Changes to a 70-residue minibinder against a 4Fe-4S Wbl-type domain-containing protein

The target was a 4Fe-4S Wbl-type domain-containing protein from Intrasporangiaceae.

Target sequence: MGIGIDEFLEKRVRDDERLGREALAKMPTEDSRLLEASDGRVSATGWRILRDAALKREMIFSHDDYLELPADGRPPVVECVTCRELYPCQSLRIAVAVYADHPTYNPAWRPFEPDTRAD

Starting binder: MNRQERREAIAYGLKEILKREAKAQGYKLNEIIVSHVRDPEEDDDIYIVRAPLINEKGEVREEVYTIIVP

A model of the two together, with the target as the first chain:
Amino acid sequence: MGIGIDEFLEKRVRDDERLGREALAKMPTEDSRLLEASDGRVSATGWRILRDAALKREMIFSHDDYLELPADGRPPVVECVTCRELYPCQSLRIAVAVYADHPTYNPAWRPFEPDTRAD
Amino acid sequence: MNRQERREAIAYGLKEILKREAKAQGYKLNEIIVSHVRDPEEDDDIYIVRAPLINEKGEVREEVYTIIVP
Repeated sequence: MGIGIDEFLEKRVRDDERLGREALAKMPTEDSRLLEASDGRVSATGWRILRDAALKREMIFSHDDYLELPADGRPPVVECVTCRELYPCQSLRIAVAVYADHPTYNPAWRPFEPDTRAD
Repeated sequence: MNRQERREAIAYGLKEILKREAKAQGYKLNEIIVSHVRDPEEDDDIYIVRAPLINEKGEVREEVYTIIVP
């Protein structure tokens, strides 16, 4: 029993959110006035990490799964609510692949390859 | 019980009842669709069950049920 792709991504996002908050917390005191300006000018690295994490949370939400159980005895099929592809869909696979080096990443989640190896 | 196991349990648990009720109305149940409501302010687990029905004339009707799991 392994964890699901959505649980894996959520855990990685939580790790990144911690890192982003730590990066913001390390700003010198004179930089605290820039934090009150409430934009990325204060800490582009920390702010960018948190913005990327928020996007990934939206990916989990928007590309959620649902189950179809045929009435004729065939096994259930799990699909993405947005893409109507087998879950996990290509979009979710791509988002998760940024964590492919993590030891608990499942290689079965690899994005479908159209003959390109840019990563 | 995880989310996927819960959805399977709901689908299998309702399958025969929904088939019987559809047949009584002159319809055939082809599938059961179960989804989970992700609500950031969620206080209960909510599942939506959709049961598309089709009759011999090809007319389609969909039954929708909400299941709240504490």

Every structure and binding outcome here was a computed prediction, and none was checked by experiment.

1. My reading of the prediction was that P52I strengthened binding. Position 52 sat in the binder's second strand, and neither proline nor isoleucine kept up any contact with the target. The gains came elsewhere: binder R3 formed a salt bridge with target E10, binder Y12 settled against target P76, and binder L29 against target A71. Proline lacks a backbone NH and fits poorly in most strands, while isoleucine suits them, so a better-formed sheet may have helped indirectly. This variant became the incumbent, the best design so far and the base for the next change.

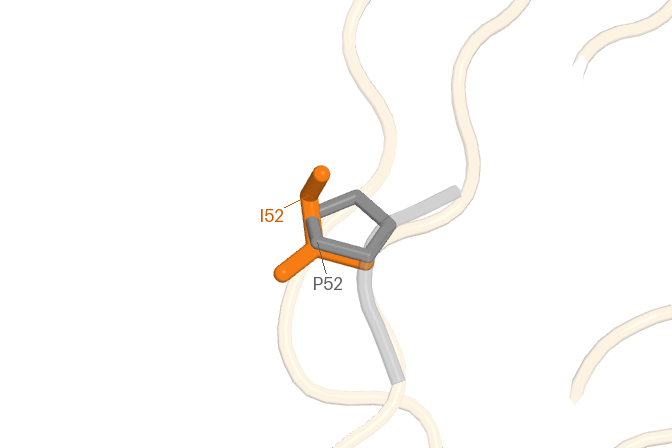
P52I, with the old binder laid onto the new pose, the old side chain gray and the new one orange; target residues are blue in the close-ups, but none is near enough to appear here. These views use one predicted model apiece and draw its polar contacts as dashes; the text follows the consensus of the predictions, so the two can differ.

2. With E5T, binding held about steady, per the model. E5, in the binder's first helix, had only grazed target M1, and threonine made no lasting contact. Binder R3 lost its salt bridge to target E10 and binder R38 its contact with target I60, at no clear cost. The glutamate seemed to contribute little directly, and the incumbent stayed.

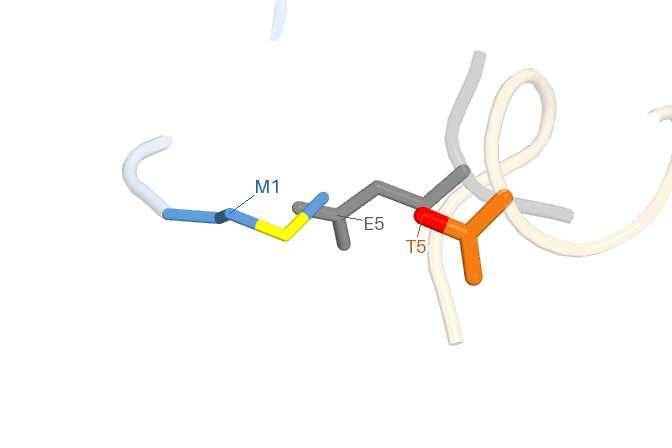
E5T on the binder, shown with target M1.

3. The takeaway for R3Q was that predicted binding deteriorated sharply. In the incumbent, this first-helix arginine formed salt bridges with target D6 and E10. The variant could not be placed on the target with confidence, so there were no new contacts to interpret. Glutamine is shorter and uncharged, and I inferred that this acidic target helix needed a positive partner. R3 was kept.

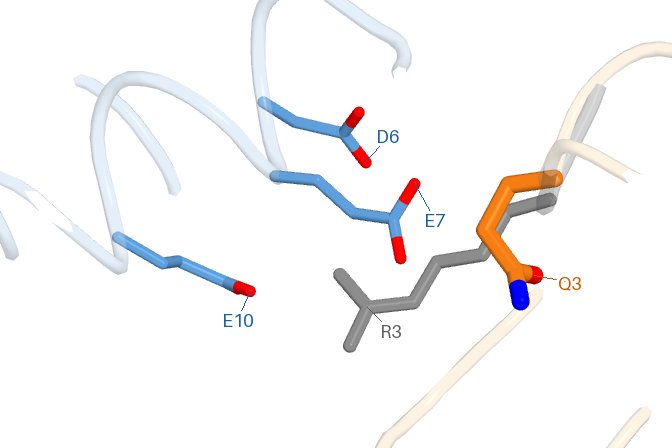
R3Q, with the variant laid onto the earlier design's pose beside target D6, E7 and E10.

4. E8M, in the binder's first helix, strengthened modelled binding to the target. Glutamate had rested against target L67, and methionine reached both L67 and P76. A flexible, nonpolar side chain probably suited that greasy patch better than a carboxylate, which is costly to shield from water. Binder Q4 also gained a hydrogen bond to target D65 and binder V34 came against target L67, while binder R38 stopped leaning on target D64. The new incumbent carried P52I+E8M.

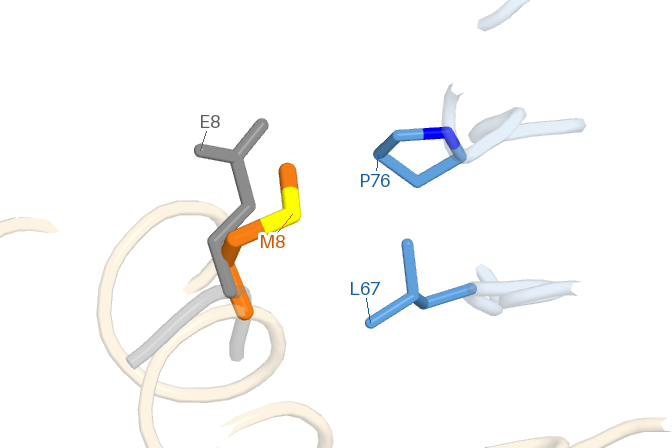
E8M on the binder, with target L67 and P76.

5. When introduced into this binder, R7K improved predicted binding. Both side chains, projecting from the first helix, formed a salt bridge with target D65 and lay against target L67. Each offers a positive tip for the aspartate and a nonpolar stem for the leucine. Lysine's smaller head may have fitted more easily, but the unchanged contacts did not explain the gain. R7K joined the incumbent.

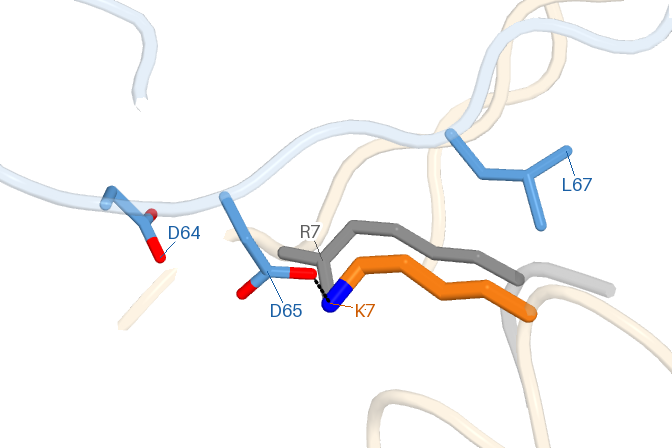
R7K on the binder, with target D64, D65 and L67.

6. H36R seemed to help binding in the model. Histidine, in the binder's first strand, had made only glancing contact with target D64. Arginine formed a salt bridge with it and lay against target F61, plausibly because it is longer and reliably charged. Binder K7 added its own salt bridge to target D64 and a hydrogen bond to the backbone of target D65, and binder S35 met target Y66. Packing was lost between binder Y12 and target P76, binder I32 and target L69, and binder R38 and target D6. The incumbent now carried P52I+E8M+R7K+H36R.

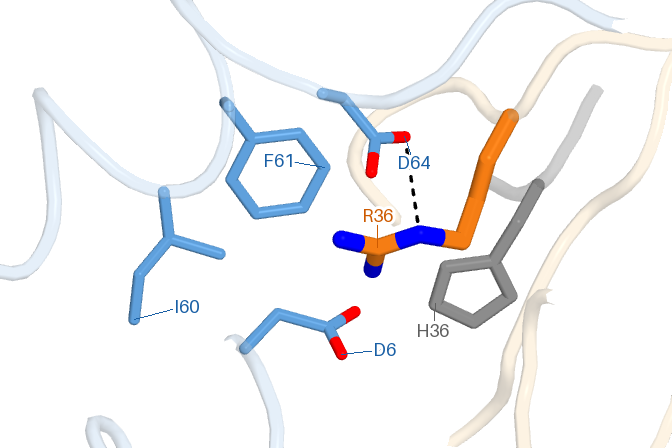
H36R on the binder, with target D6, I60, F61 and D64.

7. Going by the prediction, Q4K weakened binding a great deal. Glutamine, in the binder's first helix, had hydrogen-bonded to target D65 and nestled against both D65 and Y87. Lysine touched target V78 instead and formed no salt bridge, despite the acidic surroundings. Binder N2 and K7 lost their hydrogen bonds to the backbone of target G2 and D65, respectively, and binder R3 came away from target E7. The site seemed to depend on the fit of the amide, which a positive charge could not replace. The incumbent stayed.

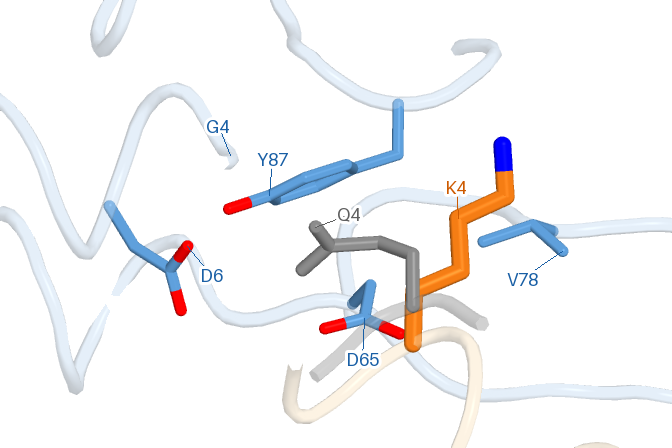
Q4K on the binder, with target G4, D6, D65, V78 and Y87.

8. With Q4I, binding dropped steeply, per the model. Isoleucine kept glutamine's packing against target D65 and Y87 and added V78, but its side chain could not hydrogen-bond to D65. Binder N2 lost its hold on target G2 and G4, and binder R3 again left target E7. As with lysine, the loss of the amide came with a loosening at the start of the helix, which extra nonpolar contact apparently could not offset. Q4 was kept.

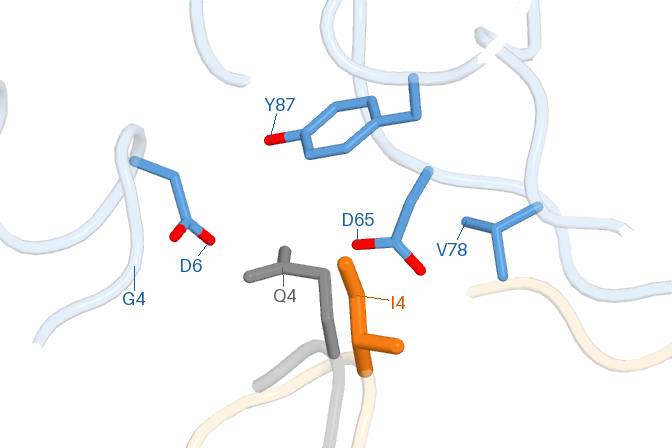
Q4I on the binder, with target G4, D6, D65, V78 and Y87.

9. The upshot of R36Q was that predicted binding got worse. Glutamine gave up arginine's salt bridge with target D64 and its contact with F61, and merely brushed target D6 and D64. Binder K7 lost its salt bridge to target D64 and its hydrogen bond to the backbone of D65, and binder R3 lost contact with target E7. Binder R38 picked up salt bridges with target D6 and E10, and binder I32 returned to target L69, but that was not enough. Since histidine had also fared worse than arginine, reach and charge both looked useful here. R36 stayed.

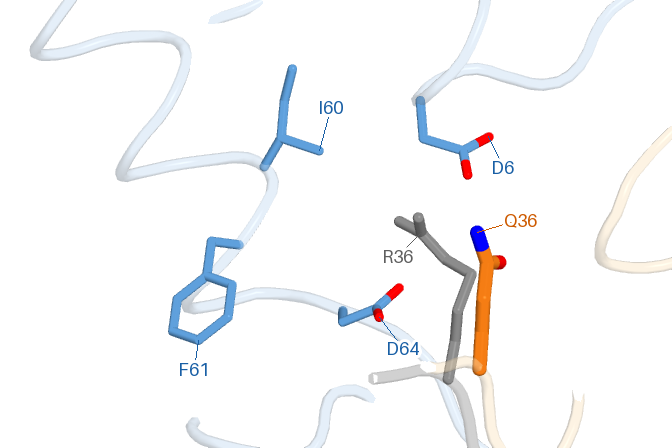
R36Q on the binder, with target D6, I60, F61 and D64.

10. R3Q, this time in the current incumbent, greatly weakened modelled binding. Arginine had paired with target D6 and E10 and rested against E7, whereas glutamine only skimmed D6. Binder N2 let go of target G2 and G4, and binder Q4 lost its hydrogen bond to target D65 while gaining contact with V78. The improvements made since variant 3 had not made the arginine dispensable, which suggested that its salt bridges anchored this end of the helix. The incumbent was unchanged.

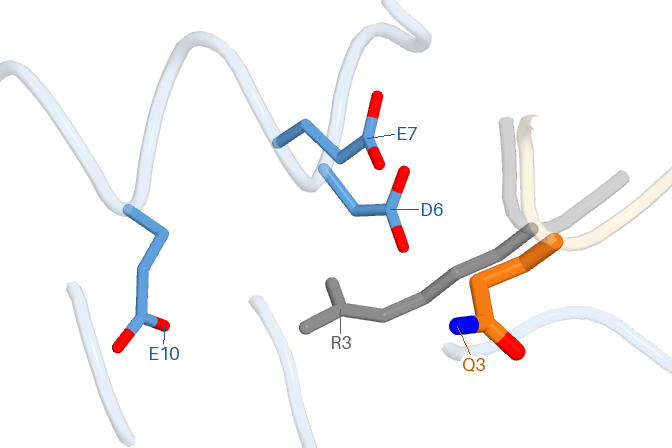
R3Q on the binder, with target D6, E7 and E10.

11. Putting E5R into the binder badly impaired predicted binding. Arginine, like glutamate, hardly touched target M1, so the position's own contacts did not account for the drop. The losses were next door: binder N2 came off target G2 and G4, and binder Q4 lost its hydrogen bond to target D65. Threonine had been tolerated in an earlier incumbent, so a need for negative charge seemed unlikely. Perhaps a long, positive side chain unsettled the start of a helix already rich in basic residues. E5 stayed.

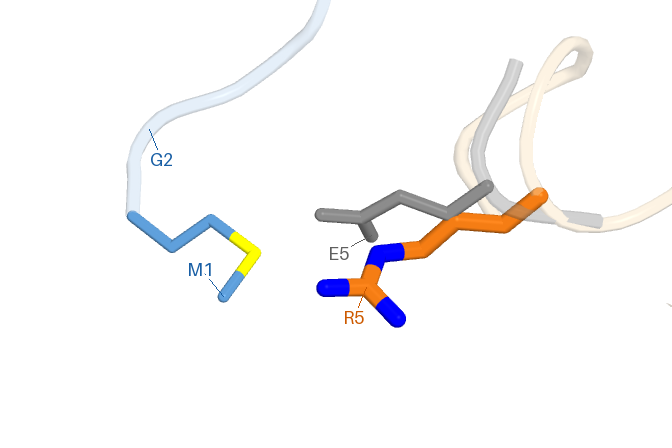
E5R on the binder, with target M1 and G2.

12. R50K seemed not to matter for binding in the model. Arginine, in the binder's second strand, had been in faint contact with target Y66, and lysine had no consistent target partner. The change preserved the charge at the fringe of the interface, which probably explained its small effect. It was not carried forward.

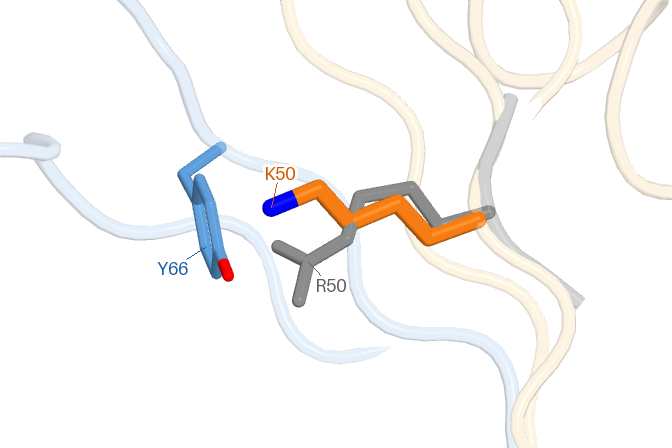
R50K on the binder, with target Y66.

13. My reading of N30I was that it left predicted binding about the same. This residue in the binder's first strand made a backbone-to-backbone hydrogen bond with target A71, and isoleucine kept it. A main-chain bond can survive a very different side chain as long as the strand holds its shape, as it apparently did here. The incumbent kept N30.

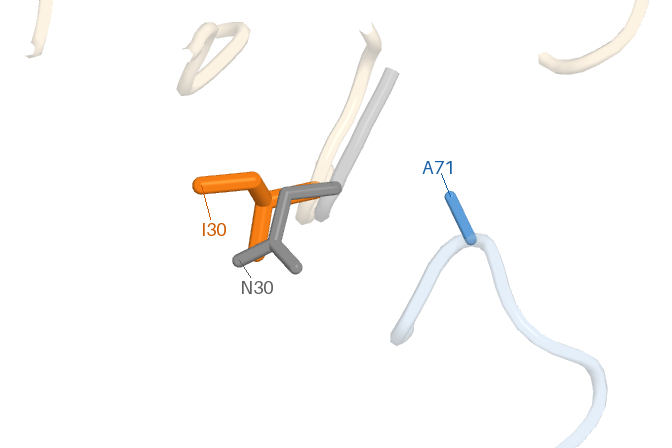
N30I on the binder, with target A71.

14. With Y12A, binding was roughly level, per the model. Tyrosine, in the binder's first helix, had lain against target L69, which alanine could scarcely reach. Binder N2 also lost its contact with target G4. Removing a whole aromatic ring cost little, perhaps because binder A11 also covered target L69. A visible contact was evidently not always an important one. The incumbent kept Y12.

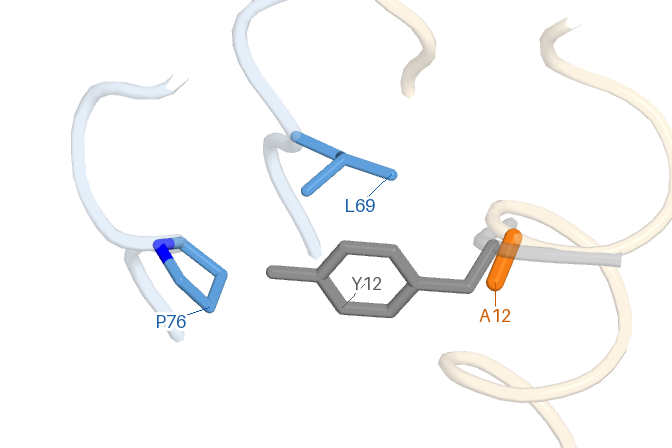
Y12A on the binder, with target L69 and P76.

15. The verdict on V34W was that predicted binding fell a long way. Like valine, tryptophan in the binder's first strand kept the backbone hydrogen bond with target L67 and lay against that residue. Binder K15 and I32 even gained contact with target L69. However, binder Q4 left target Y87, and binder K7 lost its packing against target D65 and its hydrogen bond to that residue's backbone. I inferred that the bulky ring crowded the space around target L67 and shifted the binder's helix. V34 stayed.

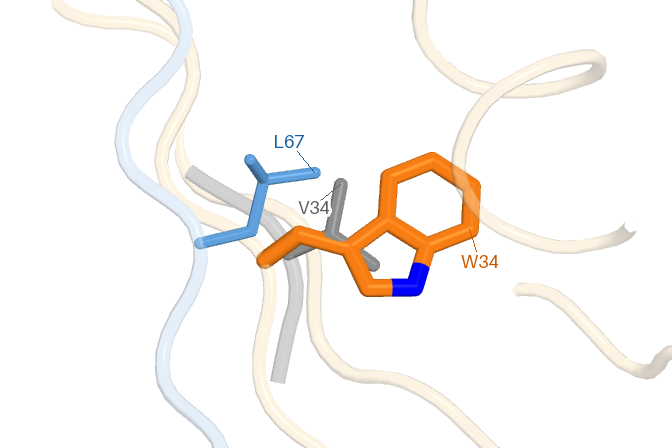
V34W on the binder, with target L67.

16. Q4M in the binder severely weakened modelled binding. Methionine touched target D65 and V78, but lost glutamine's hydrogen bond to D65 and its contact with Y87. Binder S35 also parted from target Y66. Methionine is close to glutamine in size, so size alone did not seem sufficient. Lysine, isoleucine and methionine had all reached target V78 and all lacked the bond to D65, which pointed to the amide as the important feature. The incumbent stayed.

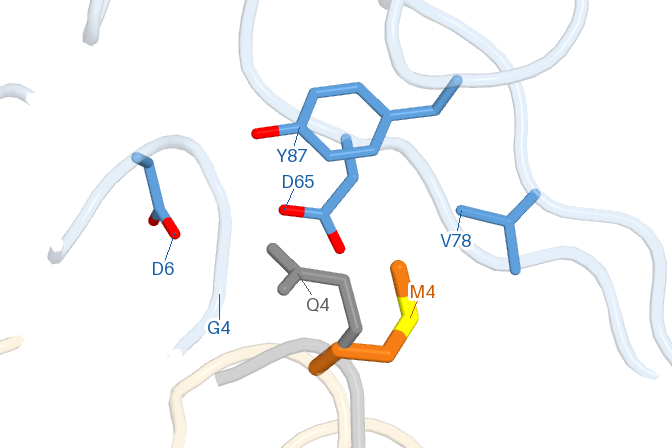
Q4M on the binder, with target G4, D6, D65, V78 and Y87.

The best design overall was variant 6, carrying P52I+E8M+R7K+H36R. Its predicted binding was far better than the starting binder's, and its interface was modelled with confidence.

Final binder: MNRQERKMAIAYGLKEILKREAKAQGYKLNEIIVSRVRDPEEDDDIYIVRAILINEKGEVREEVYTIIVP

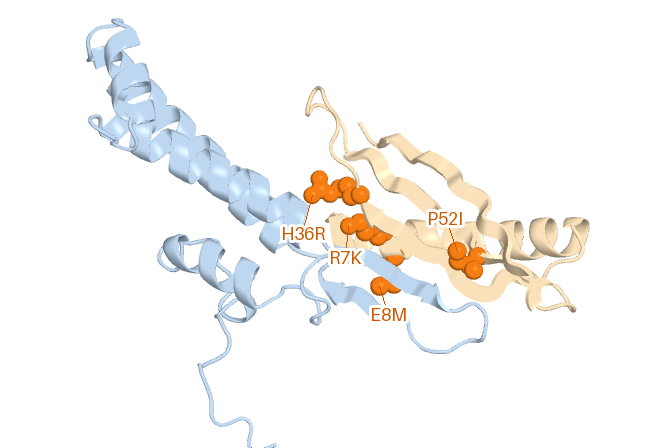
The whole final complex, with the target pale blue, the binder pale orange and the side chains that differ from the start as orange spheres.

The predictions favored a binder that met the target's acidic residues with well-placed positive charges: arginine at binder position 3 for target D6 and E10, lysine at 7 for target D64 and D65, and arginine at 36 for target D64 and F61. Between them, position 4 did best as glutamine, hydrogen-bonded to target D65 and resting against Y87.

They also favored nonpolar side chains of moderate size around target L67, with methionine at binder position 8 reaching target P76 and a compact valine at 34. Backbone hydrogen bonds from binder positions 30, 32 and 34 to target A71, L69 and L67 paired the two strands, and isoleucine in place of proline at binder position 52 seemed to help from outside the interface. Binder positions 12, 30 and 50 tolerated the changes tried, and position 5 tolerated threonine. The things to avoid, by these predictions, were removing the charge at binder positions 3 or 36, trading the amide at 4 for a basic or nonpolar side chain, putting arginine at 5, and crowding 34 with a large ring.